The target is a tetratricopeptide repeat protein from Bacteroidota.

Target sequence: MHTNFLTIMNQDRIQQLLQFVQEEPGEPFNVYALGMEYLAENPAQAQHYFERLLTDHPQYLPTYYHAAQLYVDLGNRPKAAELYDFGLMLAKQQGDQKTFDELNRAYRNFKDDEEEL

Starting nanobody sequence: EVQLLESGGGEVQPGGSLRLSCAASGFSIDLAIMSWYRQAPGKQREWVSTIGRLGLTVYAESVKGRFTISRDNAKNTLYLQMSSLRAEDTAVYYCAKTRTFADAESEEDVDYWGQGTLVTVKP

Predicted structure:
Amino acid sequence: MHTNFLTIMNQDRIQQLLQFVQEEPGEPFNVYALGMEYLAENPAQAQHYFERLLTDHPQYLPTYYHAAQLYVDLGNRPKAAELYDFGLMLAKQQGDQKTFDELNRAYRNFKDDEEEL
Amino acid sequence: EVQLLESGGGEVQPGGSLRLSCAASGFSIDLAIMSWYRQAPGKQREWVSTIGRLGLTVYAESVKGRFTISRDNAKNTLYLQMSSLRAEDTAVYYCAKTRTFADAESEEDVDYWGQGTLVTVKP
Repeated sequence: MHTNFLTIMNQDRIQQLLQFVQEEPGEPFNVYALGMEYLAENPAQAQHYFERLLTDHPQYLPTYYHAAQLYVDLGNRPKAAELYDFGLMLAKQQGDQKTFDELNRAYRNFKDDEEEL
Repeated sequence: EVQLLESGGGEVQPGGSLRLSCAASGFSIDLAIMSWYRQAPGKQREWVSTIGRLGLTVYAESVKGRFTISRDNAKNTLYLQMSSLRAEDTAVYYCAKTRTFADAESEEDVDYWGQGTLVTVKP
């Protein structure tokens, strides 16, 4: 049996980001980065930070892809669909075609998975 | 049985305020996407605002900054706070349970309608 290196090694970055959030509470990137740091190893904590983004920074477009995928992984397909739906509208309003295309492809795959059942 | 019952309509002067309520039964509004629509005399019914399960909101351009959609999940009640009212806001206002944000402007996604409450803005 091989023991892998423990890959939970972002504690210094998490502490730095927590300090940045305290110092710049109006900056959504730091909250988003916290959500991303937790995403693989602590999805409950990632959910907390993405939900904070939805409450405090609903116009912050990067949230929607990852939050929707997280709700898929958590088994809450209605909330995932809602986040794809809102994210597409927001990307269109902001003129962000690249994010729109990415979200649209993800949403189509999401719908196809539901229909195959 | 799903029911949506609007209240709070009435007559108001221009610049005035009203708060509409929609009591829902037969489902939990925190599990639904909820919308307000309105129909002025002689016009097609039009979408006003939508609130999602996660509290995300969207508004028609004609009401942005003047209307606020909200809900009280404990009371299972949807609200529309209207301020700075104008004559063109005169309409029957309908509460609706809808399926999506992207199609909120289309009535195709409405699962259930309320009976409506009349708002009249007078000179």

Every structure and change in binding described here is computed rather than measured.

The first step swaps binder L to R at position 54 and T to P at position 57, both in CDR2. L54 rests against target Y71, K79 and L83, with a backbone hydrogen bond to target E82, while T57 grazes target F86. The variant is predicted to engage the target far less strongly than the starting design, which remains the template, the best design so far. No reliable pose emerges. A charge may suit the leucine's site poorly, or proline may distort the backbone.

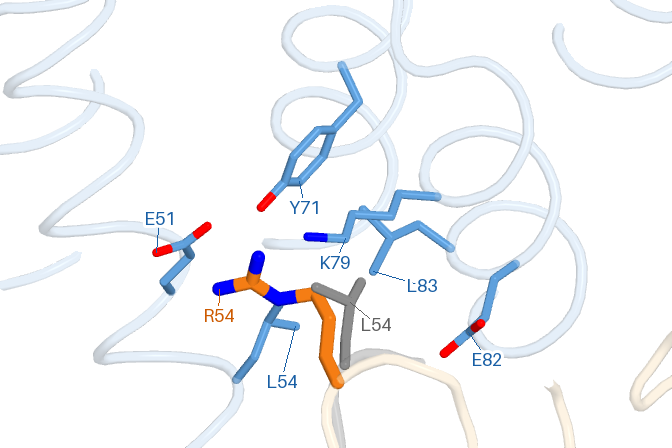
L to R at position 54, overlaid on the template's pose, with the old side chain gray, the new one orange and target E51, L54, Y71, K79, E82 and L83 blue. These views use one predicted model apiece and draw its polar contacts as dashes; some don't hold up in repeat predictions, and the text doesn't count them.

The next step swaps T to L at position 57, beside target F86. Predicted binding stays about the same, and the template stands. Leucine also only brushes that ring, suggesting a peripheral position.

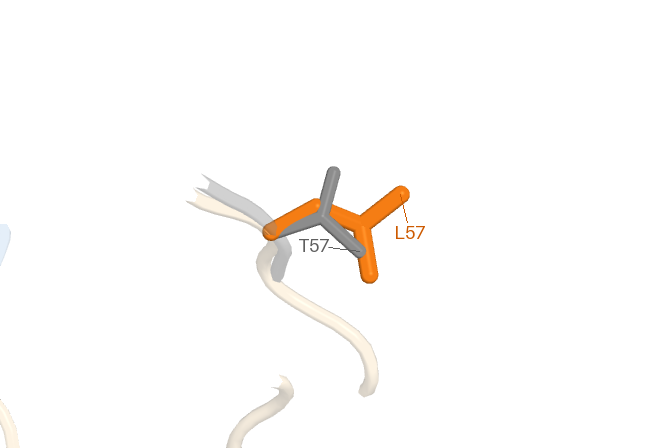
T to L at position 57, with no target residue close enough to draw.

G to A at position 52, which skims target E82, comes with L to K at position 54, against target Y71, K79 and L83. Grafting these onto the template greatly loosens its predicted grip, leaving no dependable pose. Charge at 54 is again suspect, though alanine could also crowd the loop.

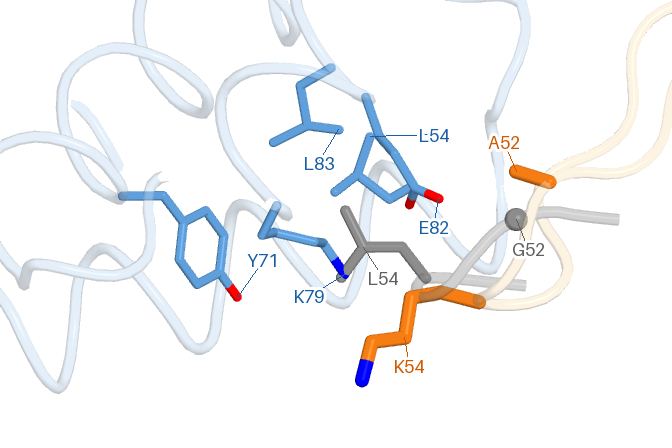
L to K at position 54 and G to A at position 52, with target L54, Y71, K79, E82 and L83.

In CDR3, F to R at position 101 replaces a ring lying against target E82 and F86, at a residue whose backbone bonds to target D85. The modelled variant looks like a much worse binder. Its placement is uncertain, but arginine probably cannot reproduce the aromatic packing.

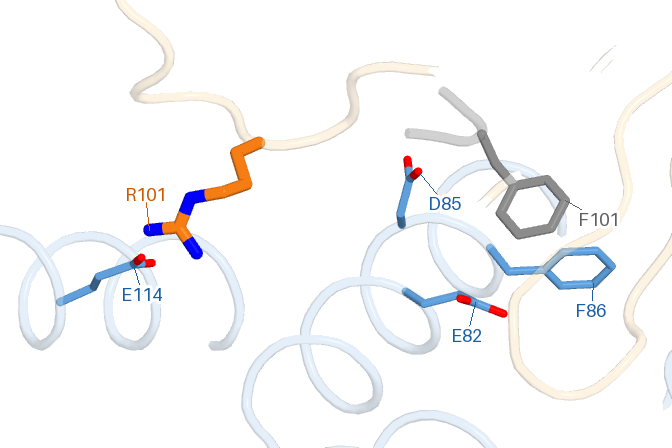
F to R at position 101, overlaid on the template's pose, with target E82, D85, F86 and E114.

L to Q at position 54 puts a neutral, polar group where leucine meets target Y71, K79 and L83. The variant is expected to engage the target less strongly. Glutamine keeps the backbone bond and lies against target K79 and E82, but the pose shifts, costing binder R53 its packing and its salt bridge to target E82. Position 54 seems to need hydrophobic character, beyond mere neutrality.

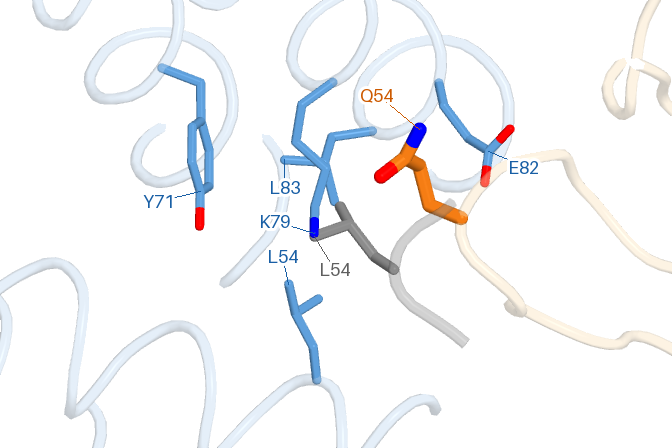
L to Q at position 54, with target L54, Y71, K79, E82 and L83.

F to H at position 101 changes the ring facing target E82 and F86. Predicted binding deteriorates sharply, and no trustworthy pose is found. Histidine is smaller and more polar, so aromaticity alone appears insufficient.

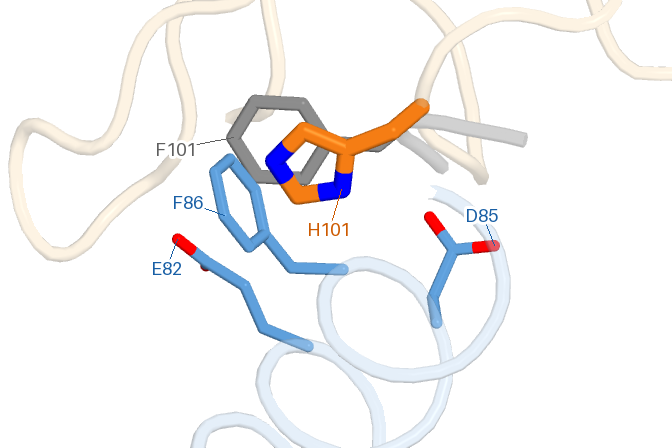
F to H at position 101, with target E82, D85 and F86.

Also in CDR3, T to S at position 100 accompanies A to L at position 102. T100 grazes target D85, to which the A102 backbone hydrogen bonds. Grafting in the pair greatly improves the predicted grip, and this variant becomes the template. L102 keeps the bond and reaches target L88 and M89, while binder F101 also gains target M89 and binder R53 stops packing against target P78. S100 remains marginal, so added hydrophobic packing is the likely reason, although neither swap is tested alone.

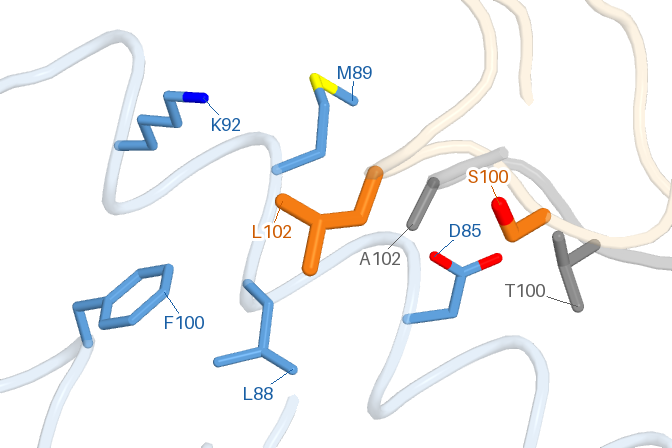
A to L at position 102 and T to S at position 100, with target D85, L88, M89, K92 and F100.

Back in CDR2, R to Y at position 53 joins T to M at position 57. R53 meets target E82 through packing, a backbone bond and a salt bridge, while T57 skims target F86. The modelled variant looks like a worse binder than the template. Tyrosine keeps the backbone bond and spreads over target P78, K79 and E82, and methionine stays peripheral. The added packing may not repay the lost salt bridge, but the swaps cannot be separated.

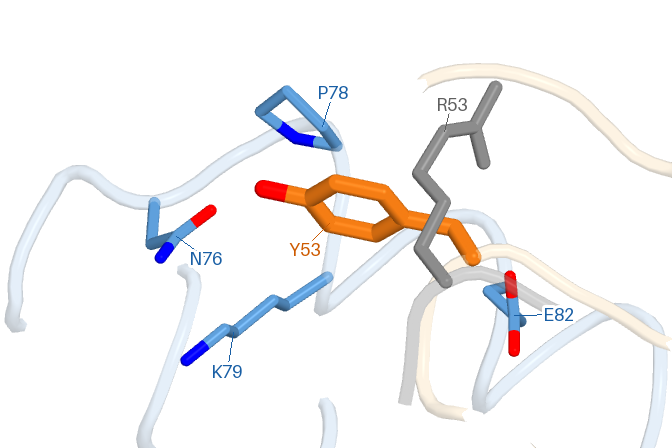
R to Y at position 53, with target N76, P78, K79 and E82.

V to I at position 58 comes with F to L at position 101. V58 touches target M89, and F101 lies across target E82, D85, F86 and M89. The variant is predicted to engage the target less strongly. I58 adds target F86, but L101 retains only that residue. Despite some new packing elsewhere, binder positions 54, 101 and 102 lose their backbone bonds, suggesting that the broad phenyl ring helps seat both loops.

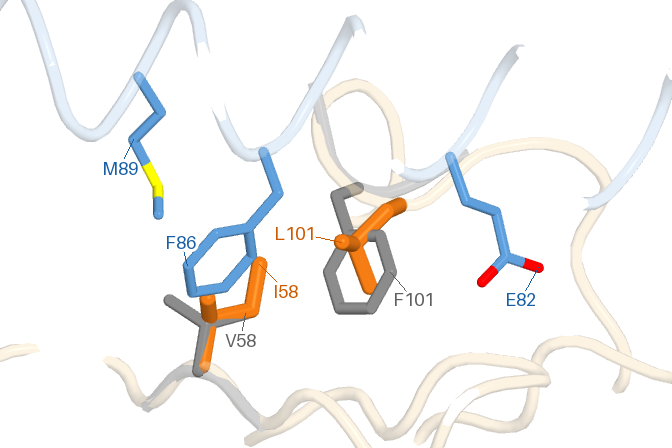
F to L at position 101 and V to I at position 58, with the old binder overlaid on the new pose beside target E82, F86 and M89.

In CDR1, I to V at position 33 shortens a side chain lightly touching target E82 and D85. Binding is expected to deteriorate. Valine grazes only target E82, a difference too small to explain the result clearly.

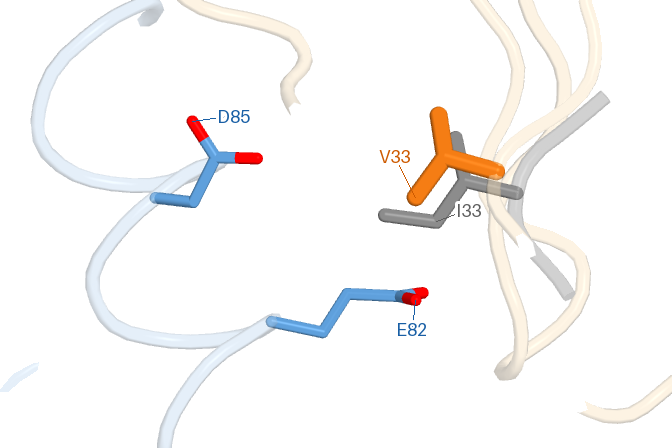
I to V at position 33, with target E82 and D85.

R to N at position 53, the salt bridge partner of target E82, is paired with L to F at position 102, against target L88 and M89. Grafting these in loosens the predicted grip. Asparagine hydrogen bonds to target E82 without the salt bridge, and phenylalanine adds target K92 and F100. Either swap could be responsible, and wider contact need not mean better fit.

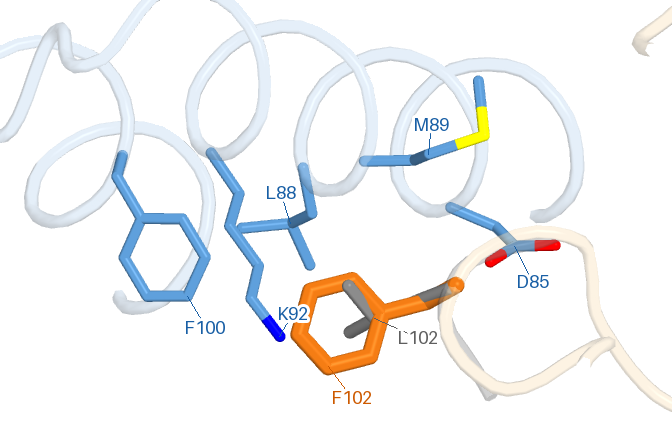
L to F at position 102, with target D85, L88, M89, K92 and F100.

I to R at position 33, near target E82 and D85, joins L to Q at position 54, against target K79 and L83. The modelled variant looks like a far worse binder and has no reliable pose. Glutamine was unfavorable in the earlier template, and arginine may add crowding despite the nearby acids.

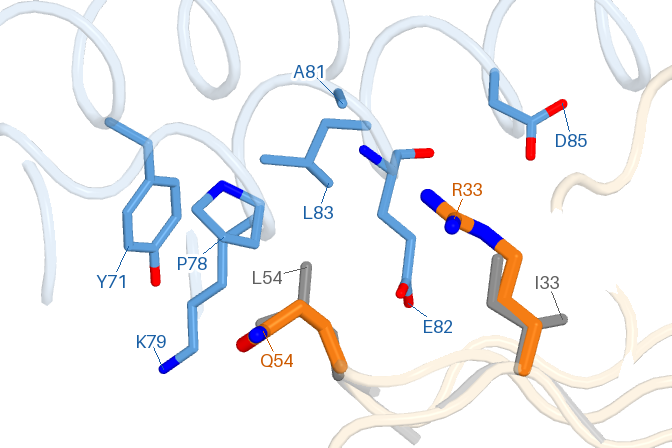
L to Q at position 54 and I to R at position 33, overlaid on the template's pose, with target Y71, P78, K79, A81, E82, L83 and D85.

D to S at position 30 alters a CDR1 residue without lasting target contact. The variant is predicted to engage the target about as strongly as the template, which is retained. Serine also stays clear, probably explaining the indifference.

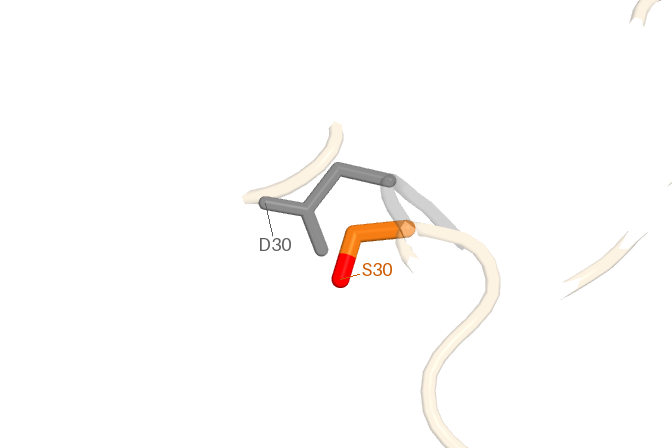
D to S at position 30, with no target residue close enough to draw.

I to V at position 33, beside target E82 and D85, now accompanies L to F at position 56, a CDR2 residue against target L54 and F86. Predicted binding deteriorates greatly. V33 skims target E82, while F56 adds target P58, Y64, E82 and L83. Since valine alone costs less, the ring probably adds to the loss, perhaps through crowding.

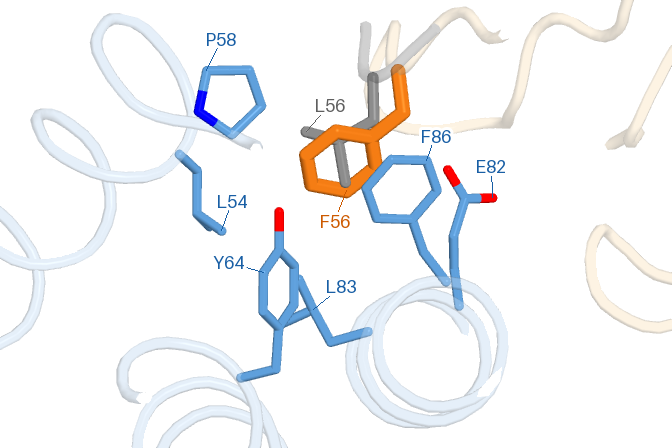
L to F at position 56, with target L54, P58, Y64, E82, L83 and F86.

L to H at position 54, against target K79 and L83, comes with L to W at position 56, against target L54 and F86. Together they loosen the template's predicted grip. H54 trades target L83 for packing and further hydrogen bonding with target E82, and W56 adds target K79, E82 and L83. Binder W47, Y59 and E105 gain contacts, while binder L102 leaves target M89. Polarity at 54 or bulk at 56 may outweigh the gains.

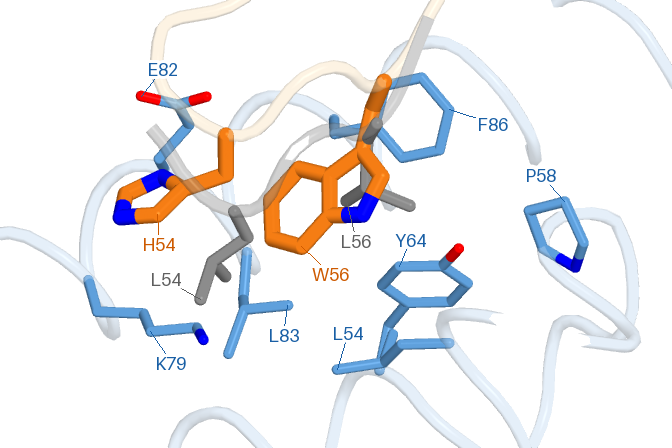
L to W at position 56 and L to H at position 54, with target L54, P58, Y64, K79, E82, L83 and F86.

R to P at position 53 replaces the residue holding target E82 by a salt bridge and a backbone bond. The modelled variant looks like a better binder and becomes the template. Proline simply rests against target E82, so both bonds are dispensable. Binder W47 gains target M89, the binder Y59 backbone bonds to target Q93, and binder L102 trades target M89 for target F100. Binder L56 and F101 release target L54 and E82, respectively. Proline may stiffen CDR2 in a favorable shape, which tyrosine and asparagine would not do.

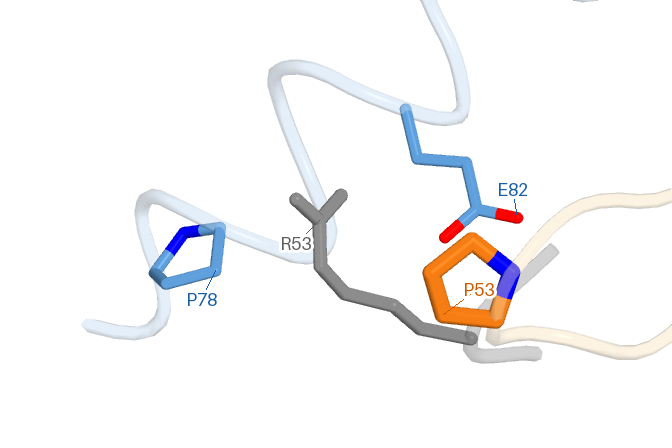
R to P at position 53, with target P78 and E82.

A to L at position 104 enlarges a CDR3 residue with no persistent target contact. The variant is predicted to engage the target far less strongly and is set aside. Leucine makes no lasting contact either. Binder S100 gains a bond to target D85 and binder L102 regains target M89, but the W47 and Y59 contacts and the L102 backbone bond disappear from the binder. The effect is probably indirect, through loop shape.

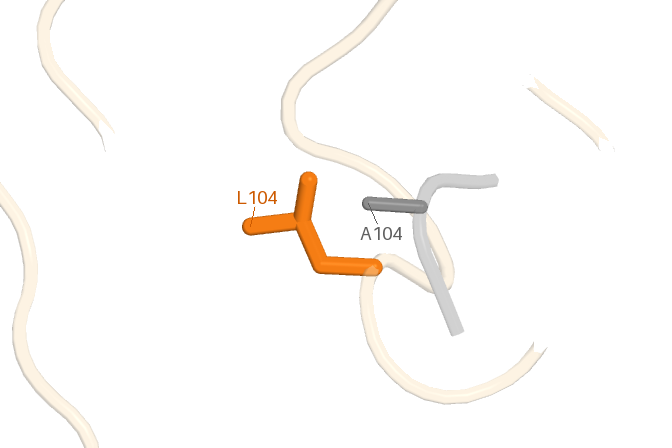
A to L at position 104, with no target residue close enough to draw.

The best design carries R to P at position 53, T to S at position 100 and A to L at position 102. It is predicted to bind far better than the start, with a confidently modelled interface.

Final sequence: EVQLLESGGGEVQPGGSLRLSCAASGFSIDLAIMSWYRQAPGKQREWVSTIGPLGLTVYAESVKGRFTISRDNAKNTLYLQMSSLRAEDTAVYYCAKTRSFLDAESEEDVDYWGQGTLVTVKP

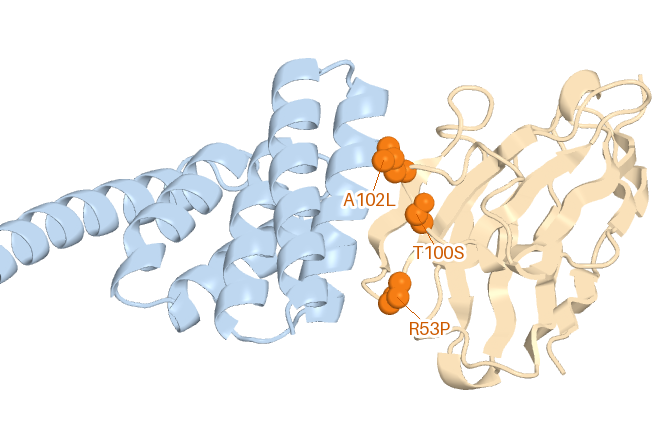
The whole final complex, with the target pale blue, the binder pale orange and side chains that differ from the start as orange spheres.

The predictions favor a binder that covers the target's helical surface around L83, F86, L88 and M89 with hydrophobic side chains and meets its acidic E82 and D85 with backbone hydrogen bonds. In CDR2, that means proline at 53 and leucine at 54 and 56, with valine retained at 58. In CDR3, it means phenylalanine at 101 and leucine at 102, alongside serine at 100. Binder W47 in the framework adds packing against target M89, binder Y59 bonds to target Q93, and binder E105 forms a salt bridge with target K92.

The predictions also favor keeping isoleucine at binder position 33 and alanine at 104, however little they touch, while serine at 30 and leucine at 57 make little difference. They argue against polar or charged side chains at 54 and 101 and, on the evidence of paired swaps, against leucine at 101 and large aromatic rings at 56.